The target is a Halobacterial output domain-containing protein from Dyella: MDTPTGPVTLLPSASSAPDAVSPATGGDEAVIRQVGAVIRRHQLTSLADTCLDYLVDNADGATVNVDVHEKHDTVCGGDPETSPRLFSFKLDRASGQLTTDALDLADGDFQPIQ

The starting design is a minibinder of 94 residues: GEALRRLATFDLKVSYINAHGRPMNDTVRVLVYRKGDRIRADVNAALRSEIEEELREFSRDVLSKYPFRSPEEAAEFVRDFLSNYPDIYSVTEQ

This is the structural model for those sequences.
């Protein structure tokens, strides 16, 4: 008998057990606000905040990965069938250090950003 | 900005020969998400820079645009891409 992973869909989460204390949505919102503030402070894109979408990977307890995508719809423009990735962020949970590839897209190296 | 809805995560174990001729094992994570009524995917990996760069291009050009029918199809696309990369000699899920 497989582990009861919930009744909904076929996918087992690789990290289903890290912590039930805080909602994953709550943690994602805090990281998204932090990353959004950094994007605006450094003017990493001319797209409006409402035209950015975030894909948060919280499964690694040591590092949070955030991929920032263009939102394509009738308001934001672009091809509605696509949502290209602009750049990504990594947050080291222990140190609070944030790194991004937005400063060196040619080489793809992640560099510190505040 | 809005959080994208996560549907699935797959870990692919990748065995490859690095630039120094040494065998390495790393993980490529496939993140499957919902955009409207469509399924899309992205990848997260810590591979050597050349492989990681090409994988990011594949994600941008293919995974973010392809109309996947299931999360498993997205994982298959990534596995197929990695399996055809010249320095990678093994790709296994989990």

The site centers on a target strand running from L52 to D57, where the hydrophobic L55 lies between the acidic D53 and D57. Nearby are the target's N65, D67 and H69, and a loop from P80 to R85. The binder's N-terminal residues make backbone hydrogen bonds to target D49, L52 and Y54, and its L4, L31 and Y33 gather around target L55. Its third strand and first helix reach the loop. All structures and binding effects described here are computed estimates that have not been tested by experiment.

The first design combines R40H and N44K on the binder's third strand, and the predicted consequence for complex formation is a loss. In the starting design, R40 makes a salt bridge and a hydrogen bond to target E81, while N44 hydrogen-bonds to target N65. The mutant cannot be placed reliably on the target, and the effects of the two mutations cannot be separated.

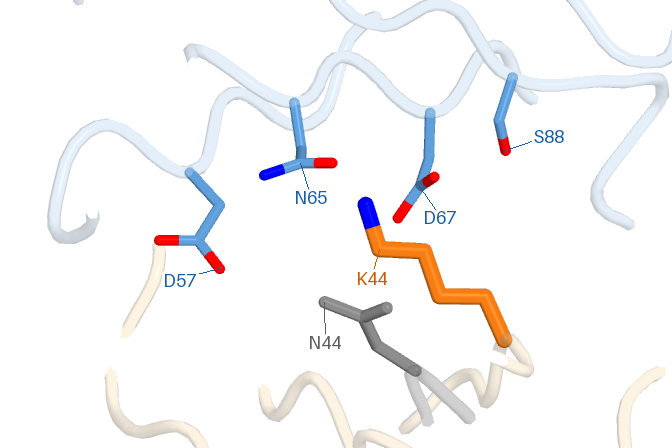
N44K near target D57, N65, D67 and S88, with the old side chain in gray, the new one in orange and target residues in blue. Throughout, dashed lines are the polar contacts of just the one model drawn; a bond that most other predictions lack is treated as absent in the text.

Following E2L and L12P, the target is predicted to be bound worse than by the starting design, still the best so far. Binder E2 pairs its backbone with target L52 and Y54, and L12 has no lasting contact. No dependable complex emerges. Proline may disturb the binder's first strand, but either mutation could be responsible.

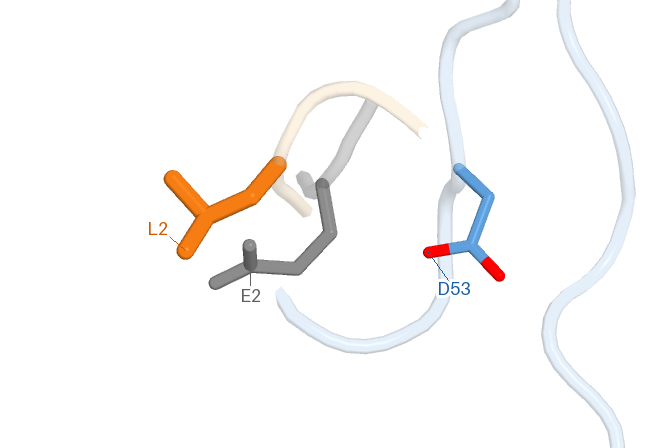
E2L beside target D53.

With Y33H, the binder is expected to underperform the best design so far. Y33, on the second strand, rests against target L55. Histidine is smaller and more polar, so it may cover that leucine poorly, although the modeled complex is too uncertain to show this.

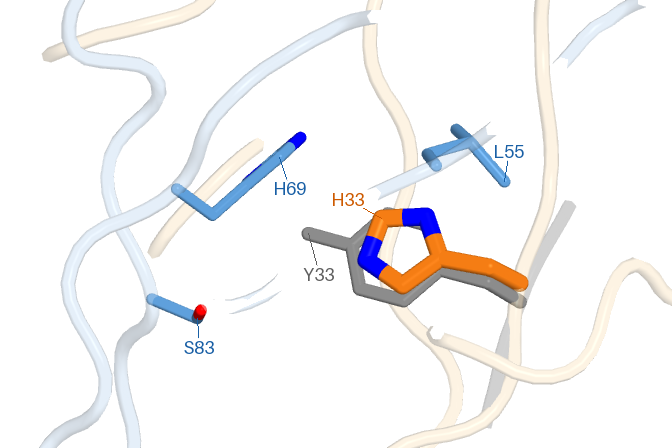
Y33H with target L55, H69 and S83.

Next is E2R, whose computed effect on complex formation is a loss. Arginine could in principle make the same backbone bonds to target L52 and Y54, yet the binder finds no convincing position. This suggests that the side chain matters here too.

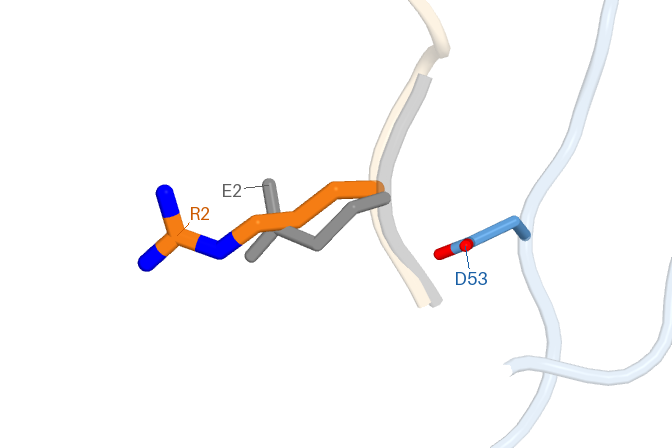
E2R next to target D53.

After S64D, in the first helix, the target is predicted to be bound about as well as by the best design so far. The serine grazes target E81, T82 and S83, and the aspartate grazes only E81. The binder shifts, losing its R40 salt bridge to target E81 and its K65 contact with target T82, but also drawing R56 away from the like-charged target R85. These changes may offset one another, and the mutation is set aside.

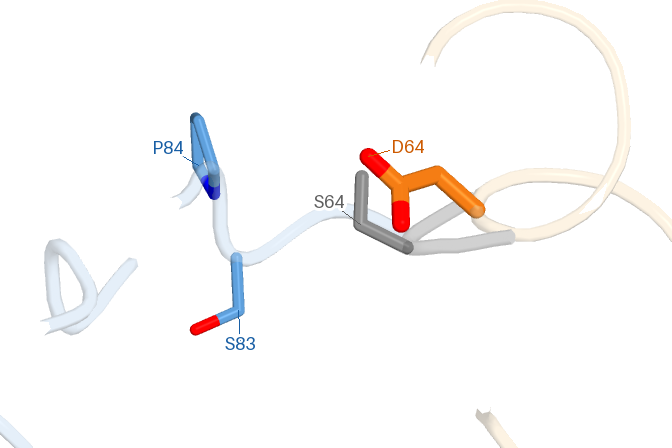
S64D alongside target S83 and P84.

E52Q, in the same helix, gives a design predicted to match the best so far. The glutamate's faint contact with target F110 disappears, as does the bridge from binder R40 to target E81. Neither seems essential, and the starting design stays.

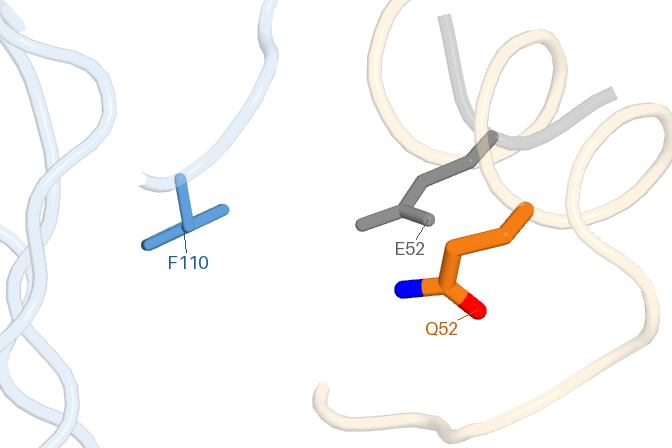
E52Q and target F110.

For A8V with L31K, the predicted result is a loss in complex formation. A8, on the first strand, makes no persistent contact, whereas L31, on the second, lies against target L55 and D57. The mutant has no reliable placement. A charge next to target L55 is a plausible cost, though A8V may contribute.

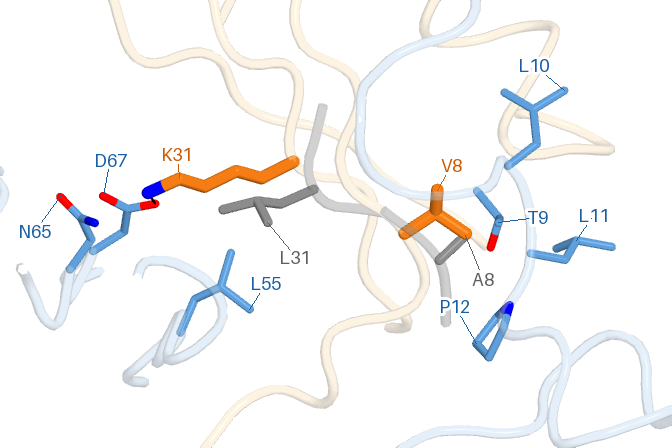
L31K and A8V, with target residues including L10, L11, L55, N65 and D67.

Following N44R, modeled binding is worse than with the best design so far. Asparagine touches and hydrogen-bonds to target N65. Arginine might seem suited to the acidic surroundings, but no trustworthy complex results, perhaps because the longer side chain is hard to fit in this arrangement.

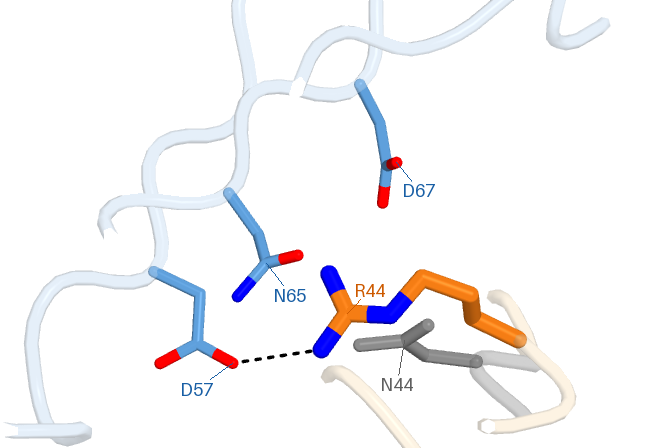
N44R among target D57, N65 and D67.

The design carrying R40F is predicted to outperform the best so far by a wide margin. Arginine's polar bonds to target E81 give way to a phenyl ring lying across target E81, T82 and S83. An exposed salt bridge competes with water, so covering this loop with a flat ring may be worth more. The binder also shifts: its Y33 gains a hydrogen bond to target S83, while its K35 gains a salt bridge to target D53 and trades a bond to the backbone of target H72 for one to E70. R40F is carried forward.

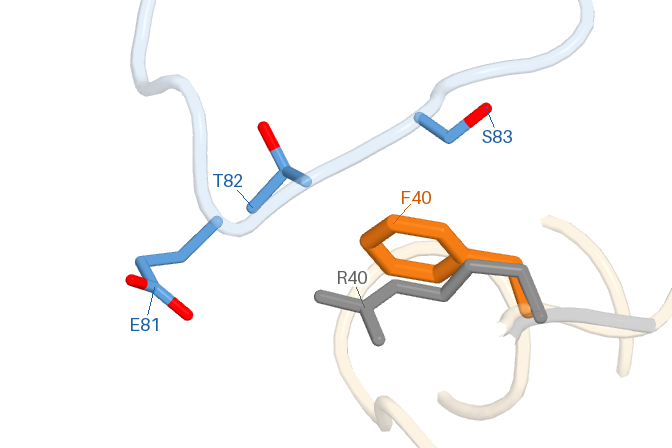
R40F with target E81, T82 and S83.

On this new background, N44R has a large predicted cost for complex formation. N44 now only brushes target N65, so lost contacts hardly explain the result. The arginine variant again has no reliable placement, which would fit a problem in accommodating it.

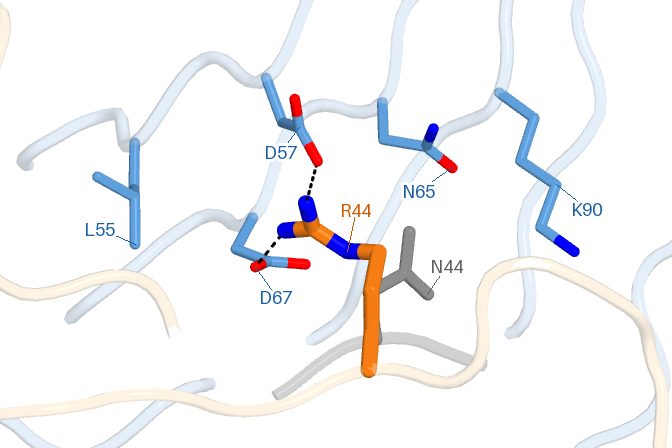
N44R with target L55, D57, N65, D67 and K90.

Once S64D is added to the R40F design, the target is expected to be bound about equally well. Position 64 keeps a backbone hydrogen bond with target S83, and the aspartate also nestles against S83 and P84 and bonds to the backbone of R85. Among other changes, binder D42 loses its salt bridge to target R85 and binder L4 leaves target H69. The trade appears even, and the mutation is not kept.

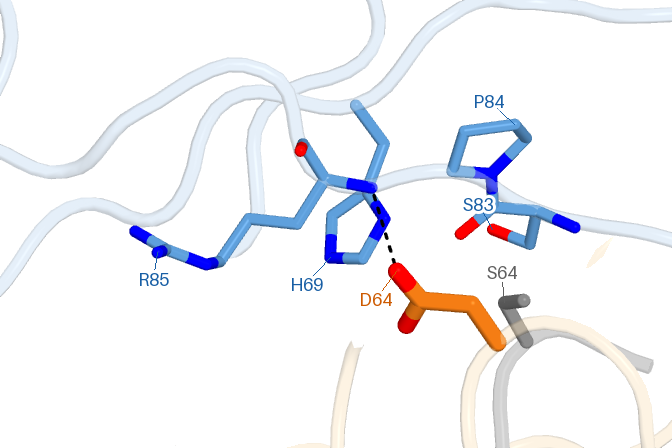
S64D amid target H69, S83, P84 and R85.

Together, D42N and R56I are predicted to fall far short of the best design so far. On the third strand, asparagine replaces a like-charge approach to target D67 with a hydrogen bond, but gives up the salt bridge to target R85. In the first helix, isoleucine loses arginine's bonds to the backbone of target D107 and G108 and merely skims R85. The binder moves, and its K35 loses the bridge to target D53. These losses probably outweigh the relieved repulsion, though neither mutation is isolated.

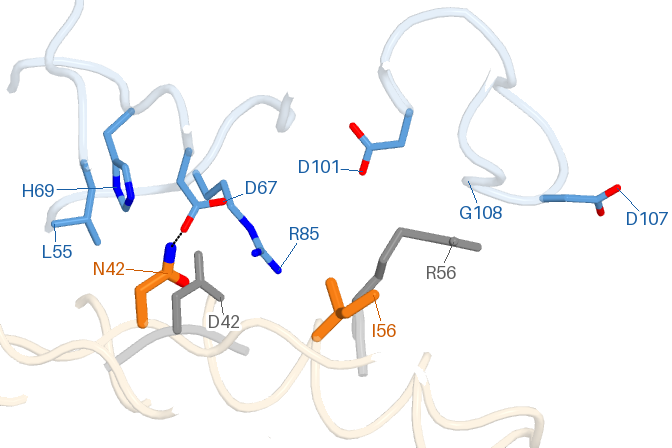
D42N and R56I, with target residues including D67, H69, R85, D107 and G108.

K35D reverses a charge on the second strand, and the computed consequence is a large loss. Lysine bridges to target D53 and hydrogen-bonds to target S83 and the backbone of E70. Aspartate makes none of these bonds and puts a negative charge near D53, and the binder shifts. New links from binder Y33 to target H69 and from binder R56 to target D101 apparently cannot compensate.

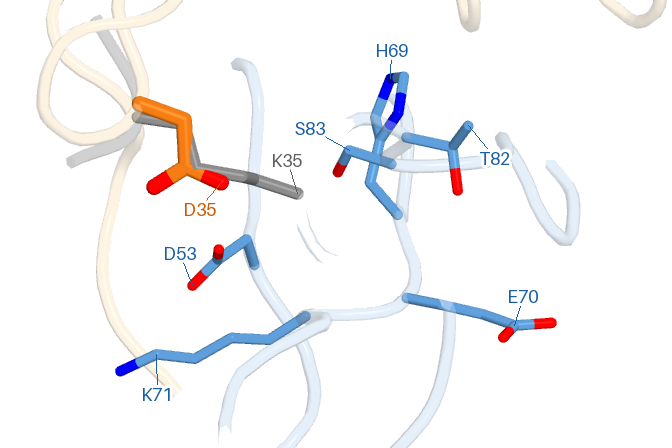
K35D with target residues including D53, E70 and S83.

Following Y33F and I39M, predicted binding is level with the best design so far. Phenylalanine loses the hydrogen bond to target S83 but stays against target L55 and also meets H69. Position 39, on the third strand, has no regular contact before or after. Taken with Y33H, this suggests that a hydrophobic ring matters more at position 33 than the hydroxyl. Neither mutation is retained.

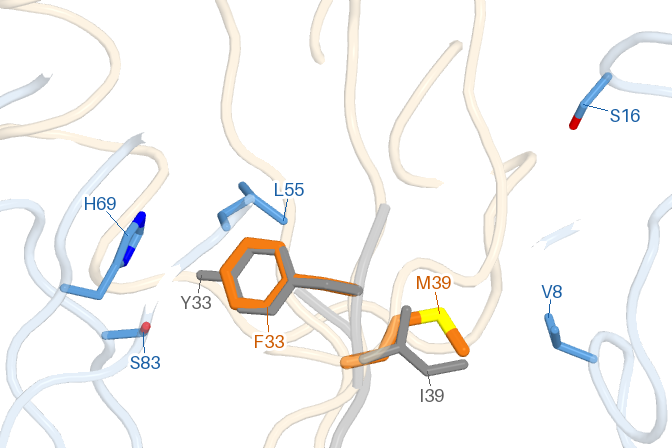
Y33F and I39M with target V8, S16, L55, H69 and S83.

A design with R5H and L31N is expected to underperform the best so far by a long way. R5, on the first strand, has no stable target partner, while L31 covers target L55 and D57. The modeled complex is too uncertain to inspect. Both polar replacements of L31 accompany losses, which points to a need for hydrophobic contact, although each comes with a second mutation.

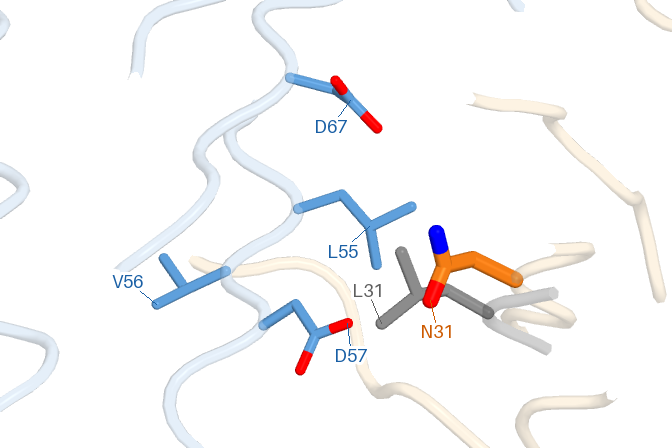
L31N near target L55, V56, D57 and D67.

R48K and E50D, in a loop and the adjoining first helix, bring a large predicted loss in complex formation. Neither original residue holds a consistent contact. The lysine gains a salt bridge to target D109, and the aspartate remains unengaged. The contacts do not explain this result.

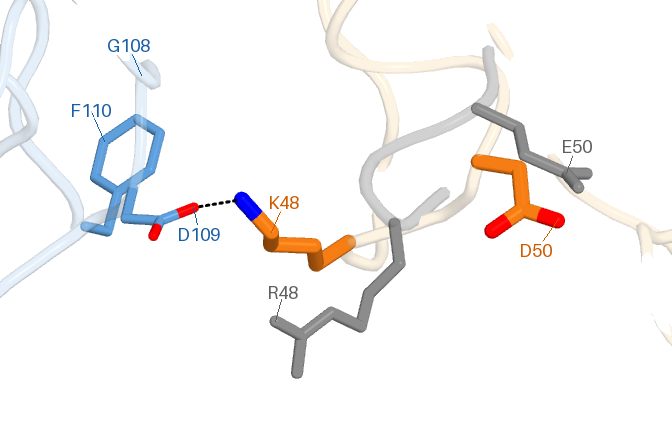
R48K and E50D near target G108, D109 and F110, with the old binder overlaid on the new pose.

With E2S and S64D, the target is predicted to be bound better than by the best design so far. Serine keeps the backbone pairing with target L52 and Y54, and replaces glutamate's salt bridge to target K71 with hydrogen bonds to both K71 and D53. A small, neutral hydroxyl may suit these oppositely charged neighbors in a way that leucine and arginine do not. Binder D64 again engages target S83, P84 and R85. Because S64D alone makes no clear difference, E2S appears to tip the balance, though it may need D64 to do so. Both join R40F.

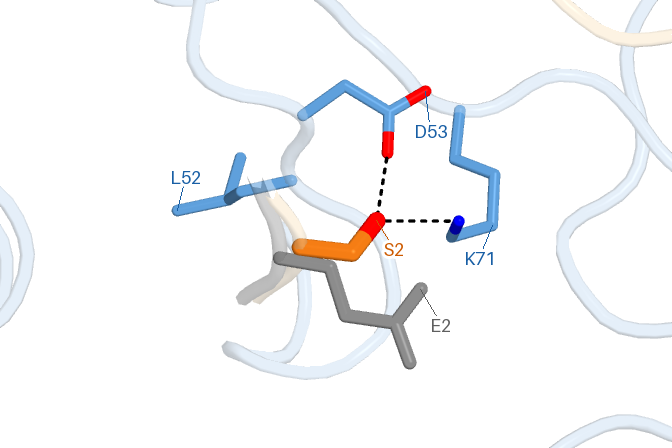
E2S with target L52, D53 and K71.

Adding N44R to this triple mutant makes no appreciable difference to predicted complex formation. Asparagine's hydrogen bonds to target D67 and R85 are exchanged for salt bridges to target D57 and D67. The binder shifts, and its L31 loses packing with target L55, as does its D42 with target D67 and R85. The new bridges may just repay those losses. The mutation is not kept, but its changed outcome shows how much the background can matter.

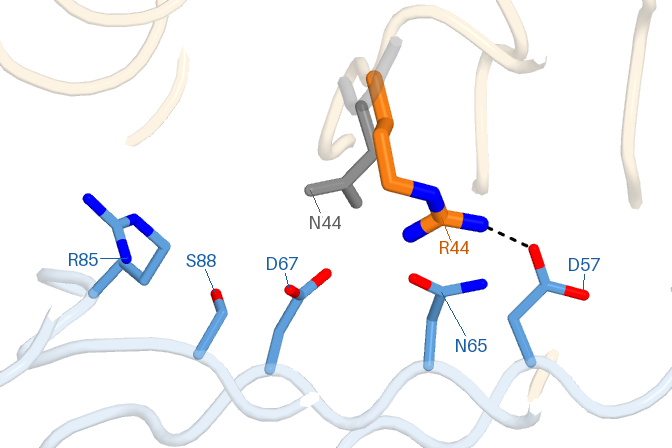
N44R surrounded by target D57, N65, D67, R85 and S88.

A75L, in the second helix, is predicted to match the best design so far. Neither side chain makes a sustained target contact. Contacts change elsewhere, including loss of the backbone bond from binder V43 to target R85, without a clear net effect. Alanine stays.

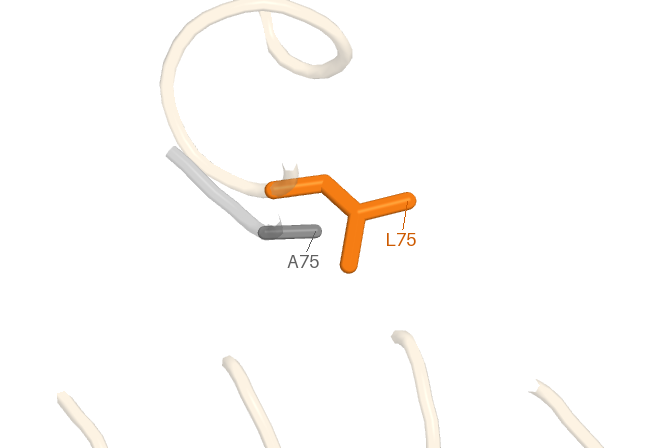
A75L, with no target residue close enough to draw.

The best design overall carries E2S, R40F and S64D, and is predicted to bind far better than the starting design: GSALRRLATFDLKVSYINAHGRPMNDTVRVLVYRKGDRIFADVNAALRSEIEEELREFSRDVLDKYPFRSPEEAAEFVRDFLSNYPDIYSVTEQ

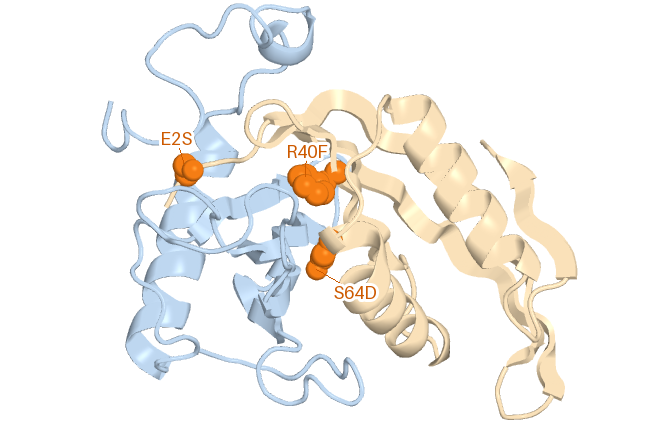
The final complex, with the target in pale blue, the binder in pale orange and side chains that differ from the start as orange spheres.

The predictions favor a binder that pairs its N-terminal backbone with target L52 and Y54 and surrounds target L55 with hydrophobic side chains: leucines at positions 4 and 31, and tyrosine or phenylalanine at 33. The clearest single gain comes from phenylalanine at 40, lying across the target loop from E81 to S83. Serine at 2, bonding to target D53 and K71, is favored in combination with aspartate at 64 against target S83 to R85.

Around these contacts, the models favor lysine at 35 facing target D53, and they support keeping the binder's D42, R48, E50 and R56, although those four are changed only in pairs. Asparagine is the safer choice at 44, where arginine at best breaks even. The predictions argue against a negative charge at 35, histidine at 33 and arginine at 2, and less directly against polar residues at 31. Although the site is rich in acidic residues, adding positive charge is not enough to improve predicted binding: a charge seems to help only where it can reach its partner without disturbing the packing.